# Side-chain changes in a nanobody designed against HypA

The target is the hydrogenase maturation factor HypA from Gammaproteobacteria.

Target sequence: MHELSLCRALIDQLQQQAAVSGFSRVTQIWLEVGVLAAVVPEAMQFGFEAASHGTLAQGAQLHIIRLPAEAYCRACGVKTDIQQRYQPCPHCGEFQLEVVSGETLSVRELEVE

Starting nanobody, numbered sequentially: QVQLQESGGGLVQAGGSLRLSCAASGSISIYYRLGWYRQAPGKQRELVAHSYKDGSLEYADSVKGRFTISRDNAKNTVYLQMNSLKPEDTAVYYCNAMLQVTENLFIHYWGQGTQVTVSS

A model of the two together, with the target as the first chain:
């Protein structure tokens, strides 16, 4: 499952950060997820519970923050929110959108012990 | 392992004063924000005071004019001076340090808490 693999990568990132930042347990995680990152929040929650077992993040609360995606239209110069990577510009209708943000998944904030 | 240890809590009469200390295991100058929070039984943890790296301070409305947050970088310690204490100030007080790892990643470290009880 795509989300399970992302959860395993997240746990690896937390373990690496723990060595650098001096903590041994994670109690809460705020994860920013762009709408174009192709992530289902409910599957992410389920995958996180499975992946975190036996790790520093076992029992941690995962908070998912959905971020809007933005694109710049090269035809009319408008920056606009988008829901799909390949859609027409909502302002002018041309297929000239260049994605600026909303494709990433990243840890924003941790509570640790 | 980063550690924050609170001390200075106890029982005090209404109108009295206490000074809480939070000793950090390393330099406190690295934190973007240091602060005190409190939690009374049956309530959510709430902000009491913040001290930002740039020197700005922030207080909850309920403690303004009575409580003062301060730092001693040489001793790696954060203080909360609490004056004119009220029974409503009764709570476990927690030290919090917020580290900014990157522009987009923040880590919160919490102490274990110290009990403050204000009797009427």
């Amino acid at each position: 499952m795509h989300e399970l693999s992302l959860c395993r990568a997240l746990i690896d990132q937390l373990q690496q950060q723990a060595a650098v930042s001096g903590f041994s347990r994670v109690t809460q995680i705020w994860l920013e997820v762009g709408v174009l990152a192709a992530v289902v929040p409910e599957a992410m929650q389920f995958g996180f519970e499975a992946a975190s077992h036996g790790t520093l993040a076992q029992g941690a609360q995962l908070h998912i923050i959905r971020l809007p995606a933005e694109a710049y239209c090269r035809a009319c110069g408008v920056k606009t929110d988008i829901q799909q990577r390949y859609q027409p510009c909502p302002h002018c209708g041309e297929f000239q959108l260049e994605v600026v943000s909303g494709e990433t998944l990243s840890v924003r904030e941790l509570e640790v012990e | 392992q980063v550690q924050l240890q609170e001390s200075g809590g106890g029982l005090v009469q209404a109108g009295g004063s206490l000074r809480l200390s939070c000793a950090a295991s390393g330099s406190i100058s690295i934190y973007y924000r240091l602060g005190w929070y409190r939690q009374a039984p049956g309530k959510q943890r709430e902000l009491v005071a913040h001290s930002y790296k740039d020197g700005s301070l922030e207080y909850a409305d309920s403690v303004k004019g009575r409580f003062t947050i301060s730092r001693d970088n040489a001793k790696n310690t954060v203080y909360l001076q609490m004056n004119s204490l009220k029974p409503e100030d009764t709570a476990v007080y927690y030290c919090n340090a917020m580290l900014q790892v990157t522009e987009n990643l923040f880590i919160h470290y919490w102490g274990q808490g110290t009990q403050v009880t204000v009797s009427s």

All structures and binding outcomes described here are computed predictions, with no experimental measurements behind them.

## Leu105Val + Tyr109Phe

This pair of changes in the binder's CDR3 loop is predicted to diminish binding sharply. In the parent sequence, Leu105 rests against target Gln17 and Val107, while Tyr109 lies on target Phe23 and Val112 and hydrogen-bonds to the Ser21 backbone. The variant shortens one side chain and removes the other's hydroxyl. It yields no reliable model of the complex, and the two effects cannot be separated.

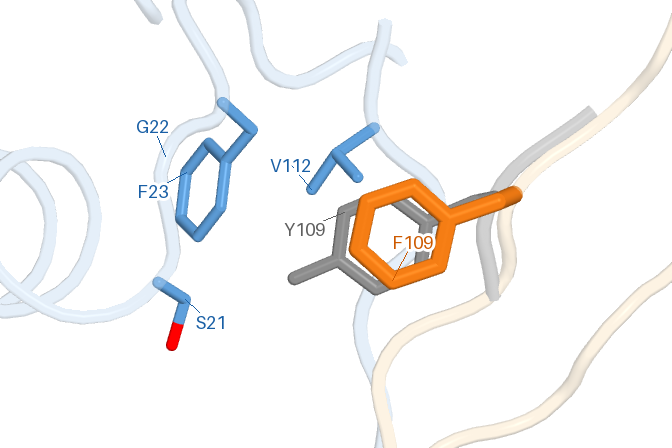
Tyr109Phe near target Ser21, Phe23 and Val112, with the old side chain gray, the new one orange and the target's residues blue. The close-ups each come from a single predicted structure, whose polar contacts are dashed; the text follows the consensus of the predictions, so the two can differ.

## Leu105His

The calculation strongly disfavors Leu105His. With no dependable binding arrangement, its contacts cannot be read. A polar imidazole may be a poor substitute for leucine against the nonpolar target Val107.

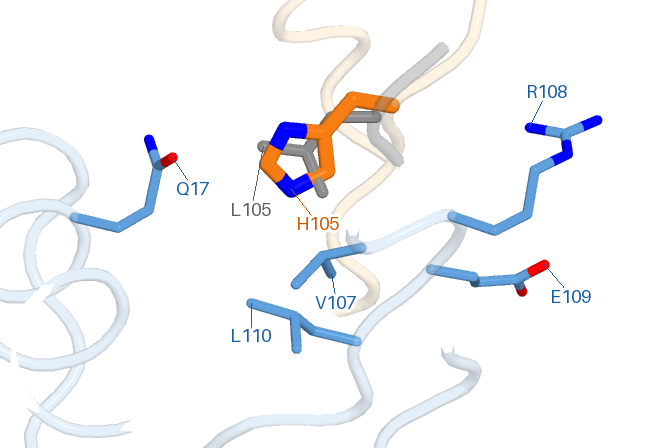
Leu105His with target Gln17 and Val107 to Leu110.

## Tyr109Glu

Tyr109Glu is predicted to be roughly neutral, and the parent sequence stands. The glutamate still touches target Val112 but gives up the contacts with Ser21 and Phe23, and binder Val2 loses its backbone hydrogen bond to target Gly22. The tyrosine's interactions therefore seem to offer little net advantage.

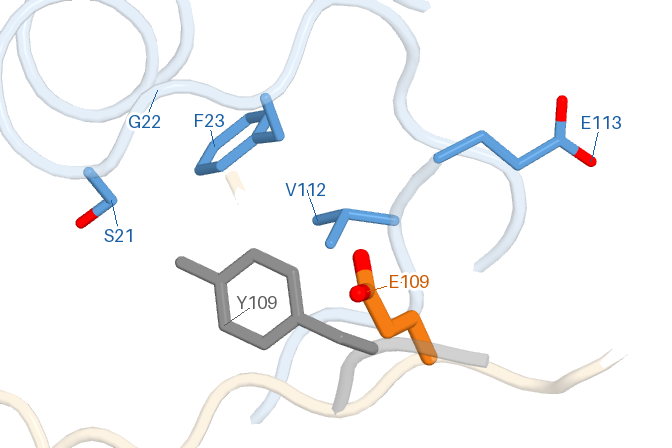
Tyr109Glu with target Ser21 to Phe23, Val112 and Glu113.

## Tyr109Thr

For Tyr109Thr the predicted effect is strongly positive, and this variant becomes the parent sequence. Threonine replaces the tyrosine's contacts with a hydrogen bond to the backbone of target Val112. Next door, binder His108 gains packing against target Trp30 and a hydrogen bond to Glu111, although the bond between binder Val2 and target Gly22 disappears. A closer fit along the target's C-terminal strand may explain the gain.

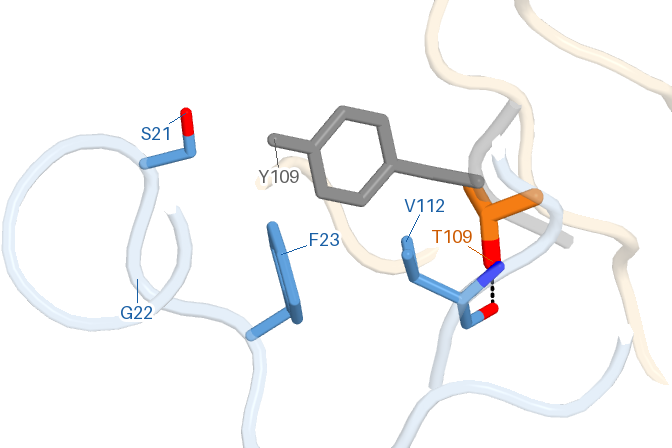
Tyr109Thr beside target Ser21, Gly22, Phe23 and Val112.

## Met98Leu + His108Asn

Together, these CDR3 changes are predicted to be deleterious. Binder residue 98 only grazes target Glu109, whether methionine or leucine. Asn108 keeps the histidine's backbone bonds to target Leu110 and Val112 and its hydrogen bond to Glu109, but loses the Trp30 contact and the hydrogen bond to Glu111. The visible losses thus lie at position 108.

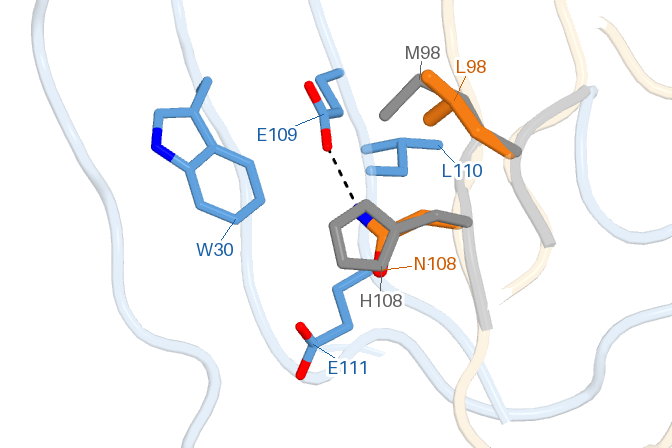
Met98Leu + His108Asn, shown with target Trp30, Glu109, Leu110 and Glu111.

## Leu105Ala + Thr109Phe

The predicted effect of this combination is strongly negative, and no trustworthy complex emerges. Alanine removes most of the side chain that met target Gln17 and Val107, while phenylalanine lacks threonine's hydrogen-bonding hydroxyl. Either change, or both, could be responsible.

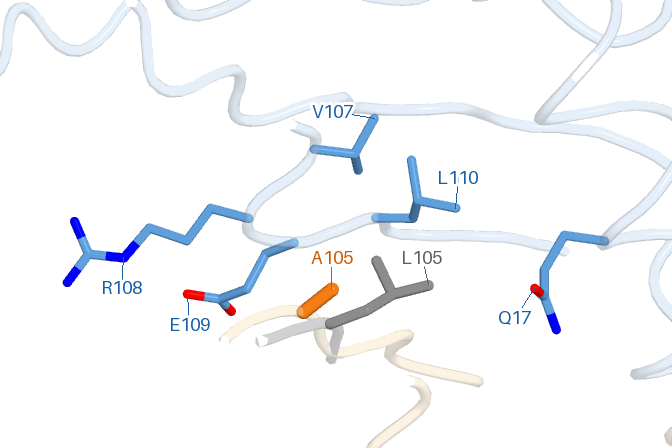
Leu105Ala near target Gln17 and Val107 to Leu110.

## His108Asn

On its own, His108Asn is predicted to diminish binding. The contact with target Trp30 and the hydrogen bond to Glu111 again vanish, and new packing of binder Gln1 on target Gly22 does not compensate. Asparagine is probably too small to engage the tryptophan and both glutamates at once. This change is sufficient to account for its earlier result with Met98Leu.

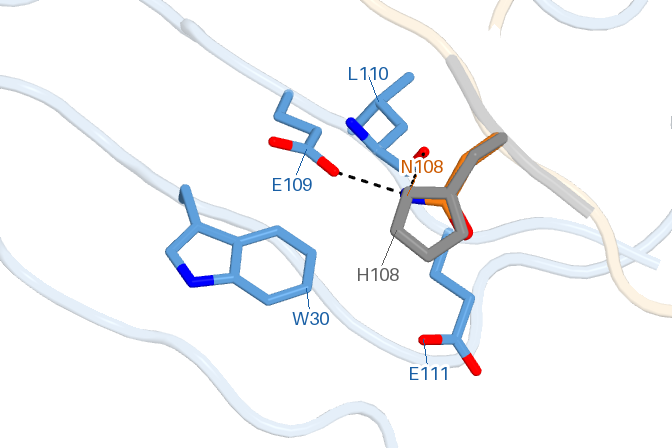
His108Asn facing target Trp30 and Glu109 to Glu111.

## Thr109Val

Thr109Val is disfavored by the calculation. Valine has nearly the shape of threonine, with a methyl in place of the hydroxyl. It loses the hydrogen bond to the target Val112 backbone and makes only glancing contact there, suggesting that a residue this small relies on its polar group.

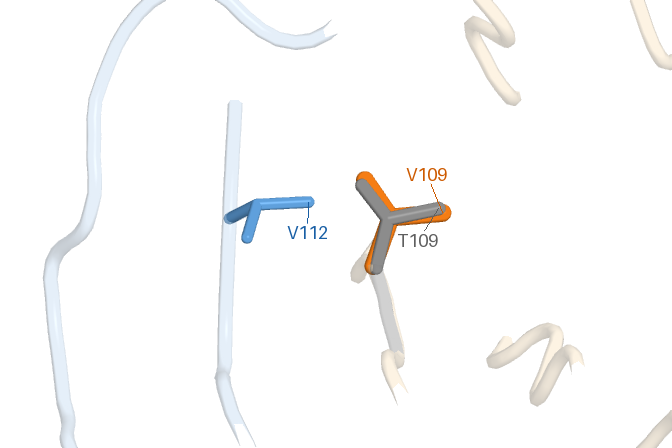
Thr109Val next to target Val112.

## Leu105Phe + His108Asn

This variant is predicted to be deleterious. Binder Phe105 retains leucine's contacts with target Gln17 and Val107 and also reaches Leu110, while Asn108 shows the same losses as before. Because His108Asn is unfavorable alone, the result says little against phenylalanine.

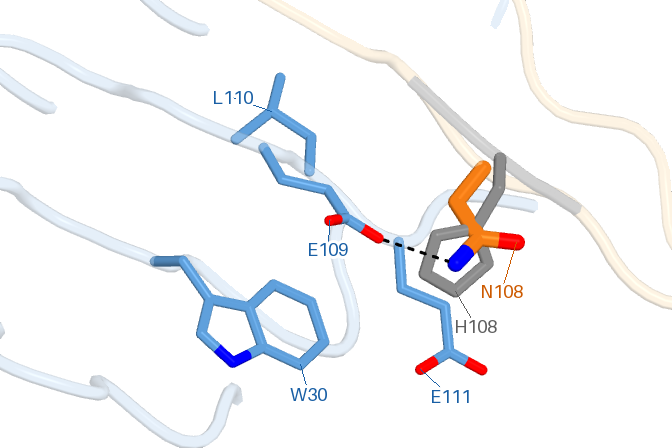
His108Asn with target Trp30, Glu109, Leu110 and Glu111.

## Asn104Ser + Phe106Met

For these two CDR3 changes, the predicted effect is negative. Binder residue 104 remains at the fringe of target Val107 and Arg108. Met106, like phenylalanine, forms backbone hydrogen bonds to target Arg108 and Leu110 and packs against Glu109. The unchanged contacts leave the decline unexplained.

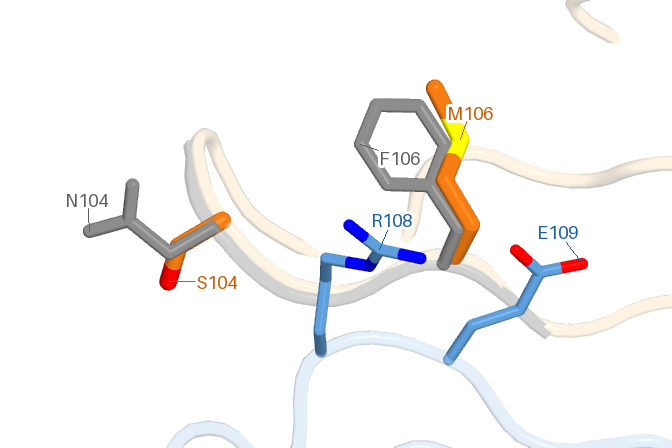
Asn104Ser + Phe106Met beside target Arg108 and Glu109.

## Asn104Lys + His108Arg

The pair is predicted to boost binding, and both changes enter the parent sequence. Binder Arg108 preserves the backbone bonds and the packing on target Trp30, and replaces histidine's hydrogen bonds with salt bridges to target Glu109 and Glu111. Binder Lys104 stays peripheral, and Leu105 loses contact with target Gln17. A long, positive side chain suits the two carboxylates and is the likelier source of the gain, although it is not tested alone.

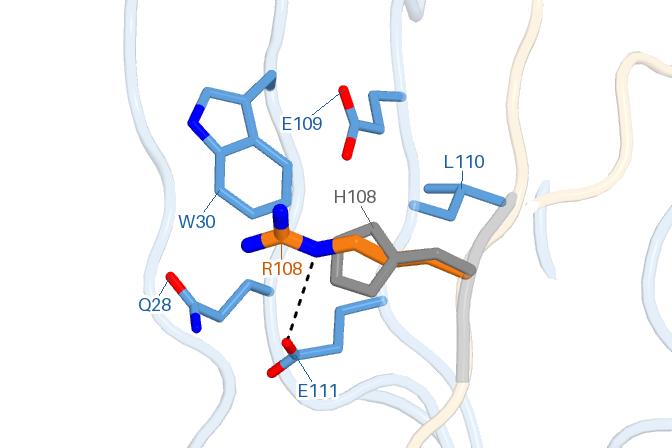
His108Arg among target Gln28, Trp30, Glu109, Leu110 and Glu111.

## Leu105Phe + Thr109Trp

The calculation favors this variant, which becomes the new parent sequence. Binder Phe105 extends leucine's remaining contact with target Val107 to Gln17 and Leu110. Trp109 trades threonine's hydrogen bond for packing across target Ser21, Phe23 and Val112.

The binder's N-terminus also rearranges. Gln1 leaves target Ser21 and Val112 to hydrogen-bond with the backbones of Ser24 and Glu113, and Val2 regains its bond to target Gly22. Broader nonpolar coverage plausibly helps, but neither ring can be credited individually.

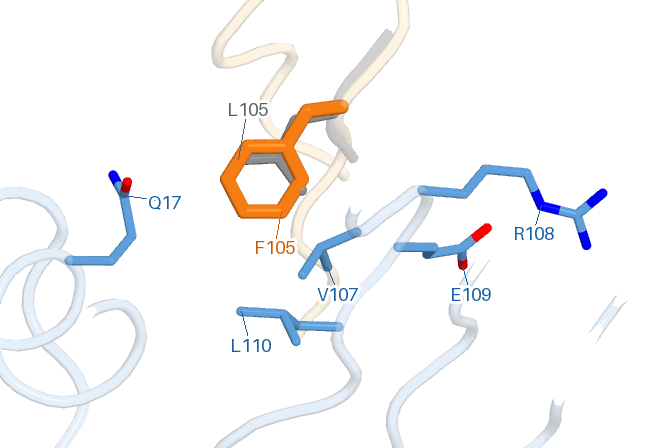
Leu105Phe against target Gln17 and Val107 to Leu110.

## Arg108Ser

This change to the binder is predicted to diminish binding. Serine keeps the backbone bonds to target Leu110 and Val112 but loses both salt bridges and all side-chain packing, including that on target Trp30. The arginine side chain evidently adds to what backbone pairing provides.

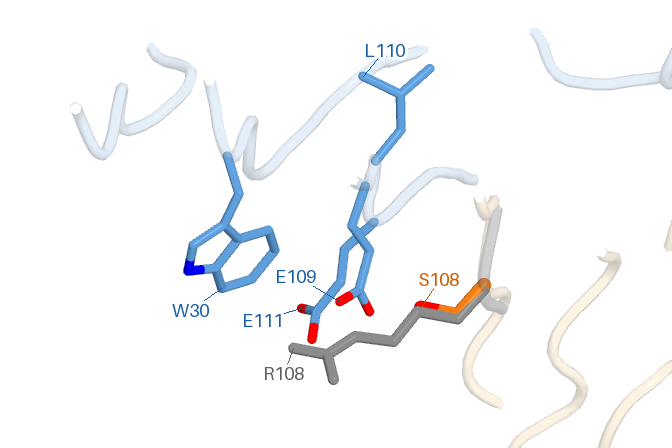
Arg108Ser opposite target Trp30 and Glu109 to Glu111.

## Leu99Phe + Phe106Trp

Enlarging these two CDR3 residues is predicted to be highly deleterious. Binder residue 99 loses its slight contact with target Ser21, while Trp106 keeps the backbone bonds and adds packing on target Glu109. The hydrogen bonds from binder Gln1 and Val2 to the target all disappear. The added bulk may disturb the loop and the nearby N-terminus, though which change matters is unclear.

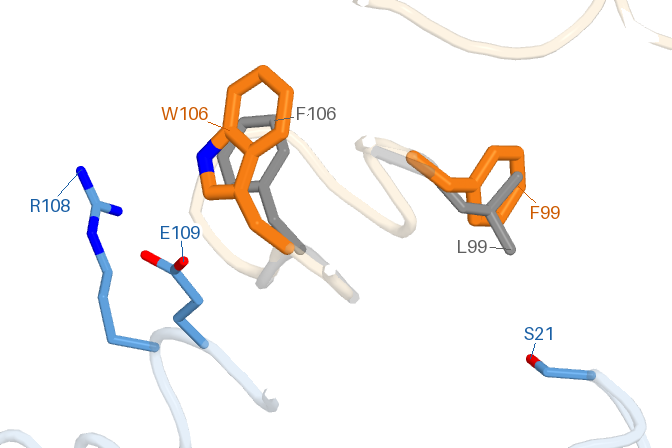
Leu99Phe + Phe106Trp with target Ser21, Arg108 and Glu109.

## Phe105Trp + Arg108Tyr

The calculation strongly disfavors this pair and finds no convincing placement for the binder. Tyrosine cannot form the salt bridges to target Glu109 and Glu111, and tryptophan may be too large for the space between target Gln17, Val107 and Leu110. Both explanations are conjectural.

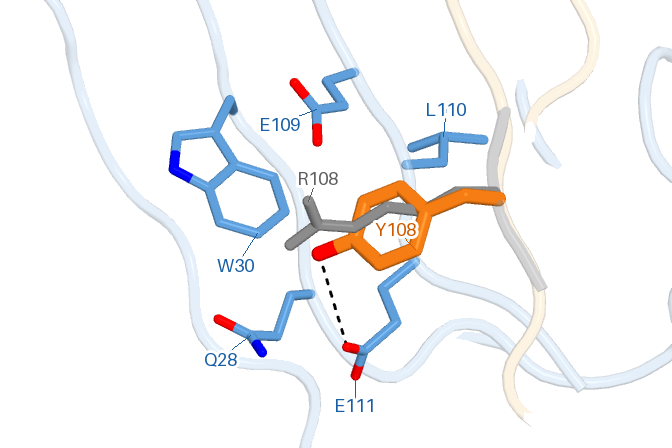
Arg108Tyr near target Gln28, Trp30 and Glu109 to Glu111.

## Phe105Tyr + Phe106Val

Here the predicted effect is strongly negative. Binder Tyr105 keeps phenylalanine's packing and adds a hydrogen bond to target Gln17, and Val106 maintains the backbone pairing while touching target Glu109. Binder Gln1, however, loses its bonds to target Ser24 and Glu113. The local contacts do not explain so large a decline, and an added hydrogen bond is no guarantee of improvement.

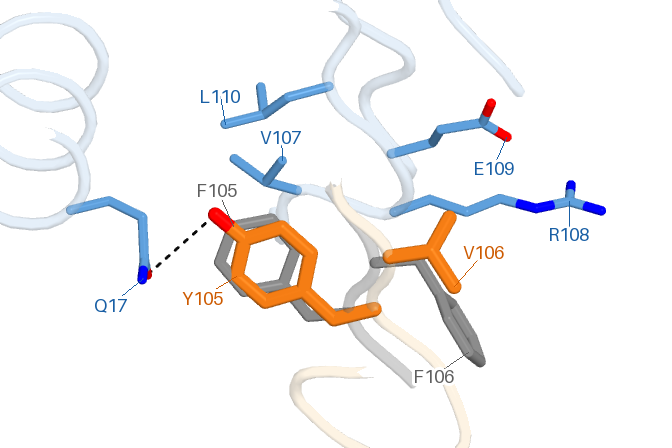
Phe105Tyr + Phe106Val with target Gln17 and Val107 to Leu110.

## Ile107Leu + Arg108Ile

These changes are predicted to diminish binding greatly. Binder Ile107 contacts target Gln17, Phe23, Leu110 and Val112, whereas leucine retains only Phe23 and Leu110. Ile108 loses both salt bridges and the packing on target Trp30 and Glu111. The binder also shifts, breaking the contacts of its Gln1, Val2 and Trp109 with target Ser24, Gly22 and Ser21, respectively. Poorer shape fit and lost charge pairing may both contribute.

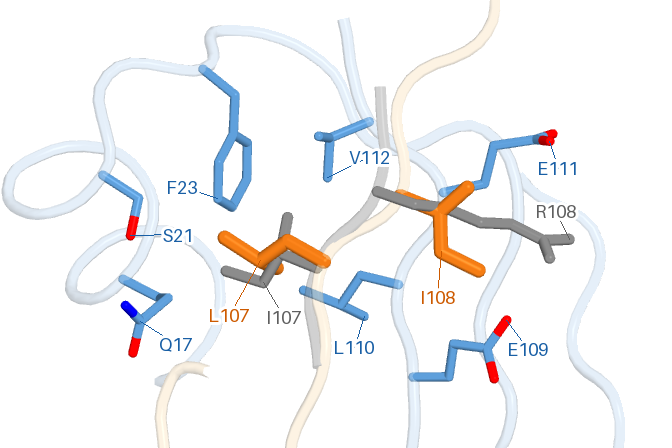
Ile107Leu + Arg108Ile with target Gln17, Ser21, Phe23 and Glu109 to Val112.

## The final design

The best design is Asn104Lys + Leu105Phe + His108Arg + Tyr109Trp. Its interface is modelled with confidence, and it is predicted to bind far better than the starting nanobody.

Final sequence: QVQLQESGGGLVQAGGSLRLSCAASGSISIYYRLGWYRQAPGKQRELVAHSYKDGSLEYADSVKGRFTISRDNAKNTVYLQMNSLKPEDTAVYYCNAMLQVTEKFFIRWWGQGTQVTVSS

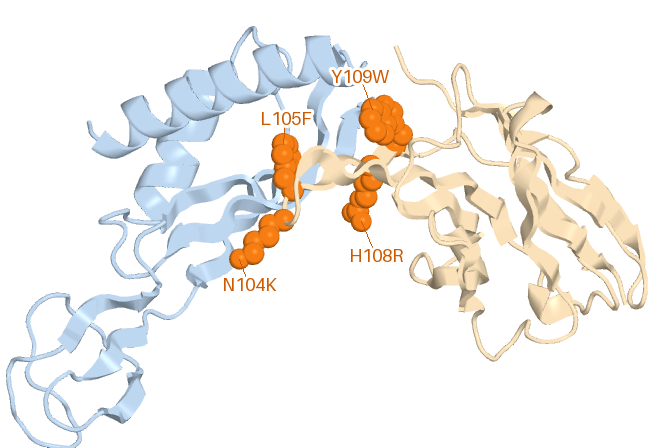
The final complex, with HypA pale blue, the nanobody pale orange and the side chains that differ from the start as orange spheres.

## What the predictions favor against HypA

The predictions favor a CDR3 that pairs with the target's C-terminal strand, through backbone hydrogen bonds from binder residues 106 and 108 to target Arg108, Leu110 and Val112. Binder residues 105, 107 and 109 cover the largely nonpolar surface between that strand and the helix and loop bearing target Gln17, Ser21 and Phe23. Phenylalanine or leucine suits position 105, and isoleucine fits 107. Position 109 accepts either threonine, which bonds to the target backbone, or tryptophan, which packs broadly and accompanies Phe105 in the best design.

On the strand's other face, binder position 108 is best served by arginine, which lies against target Trp30 and pairs with both Glu109 and Glu111. Framework residues Gln1, Val2 and Trp110 complete the interface, while Lys104 makes little contact.

The single changes to avoid in the binder are histidine at 105, asparagine or serine at 108, and valine in place of Thr109. Valine, alanine, tyrosine or tryptophan at 105, phenylalanine at 109, tyrosine or isoleucine at 108, and replacements of Leu99, Phe106 or Ile107 also warrant caution, though each is disfavored only in combination with another change.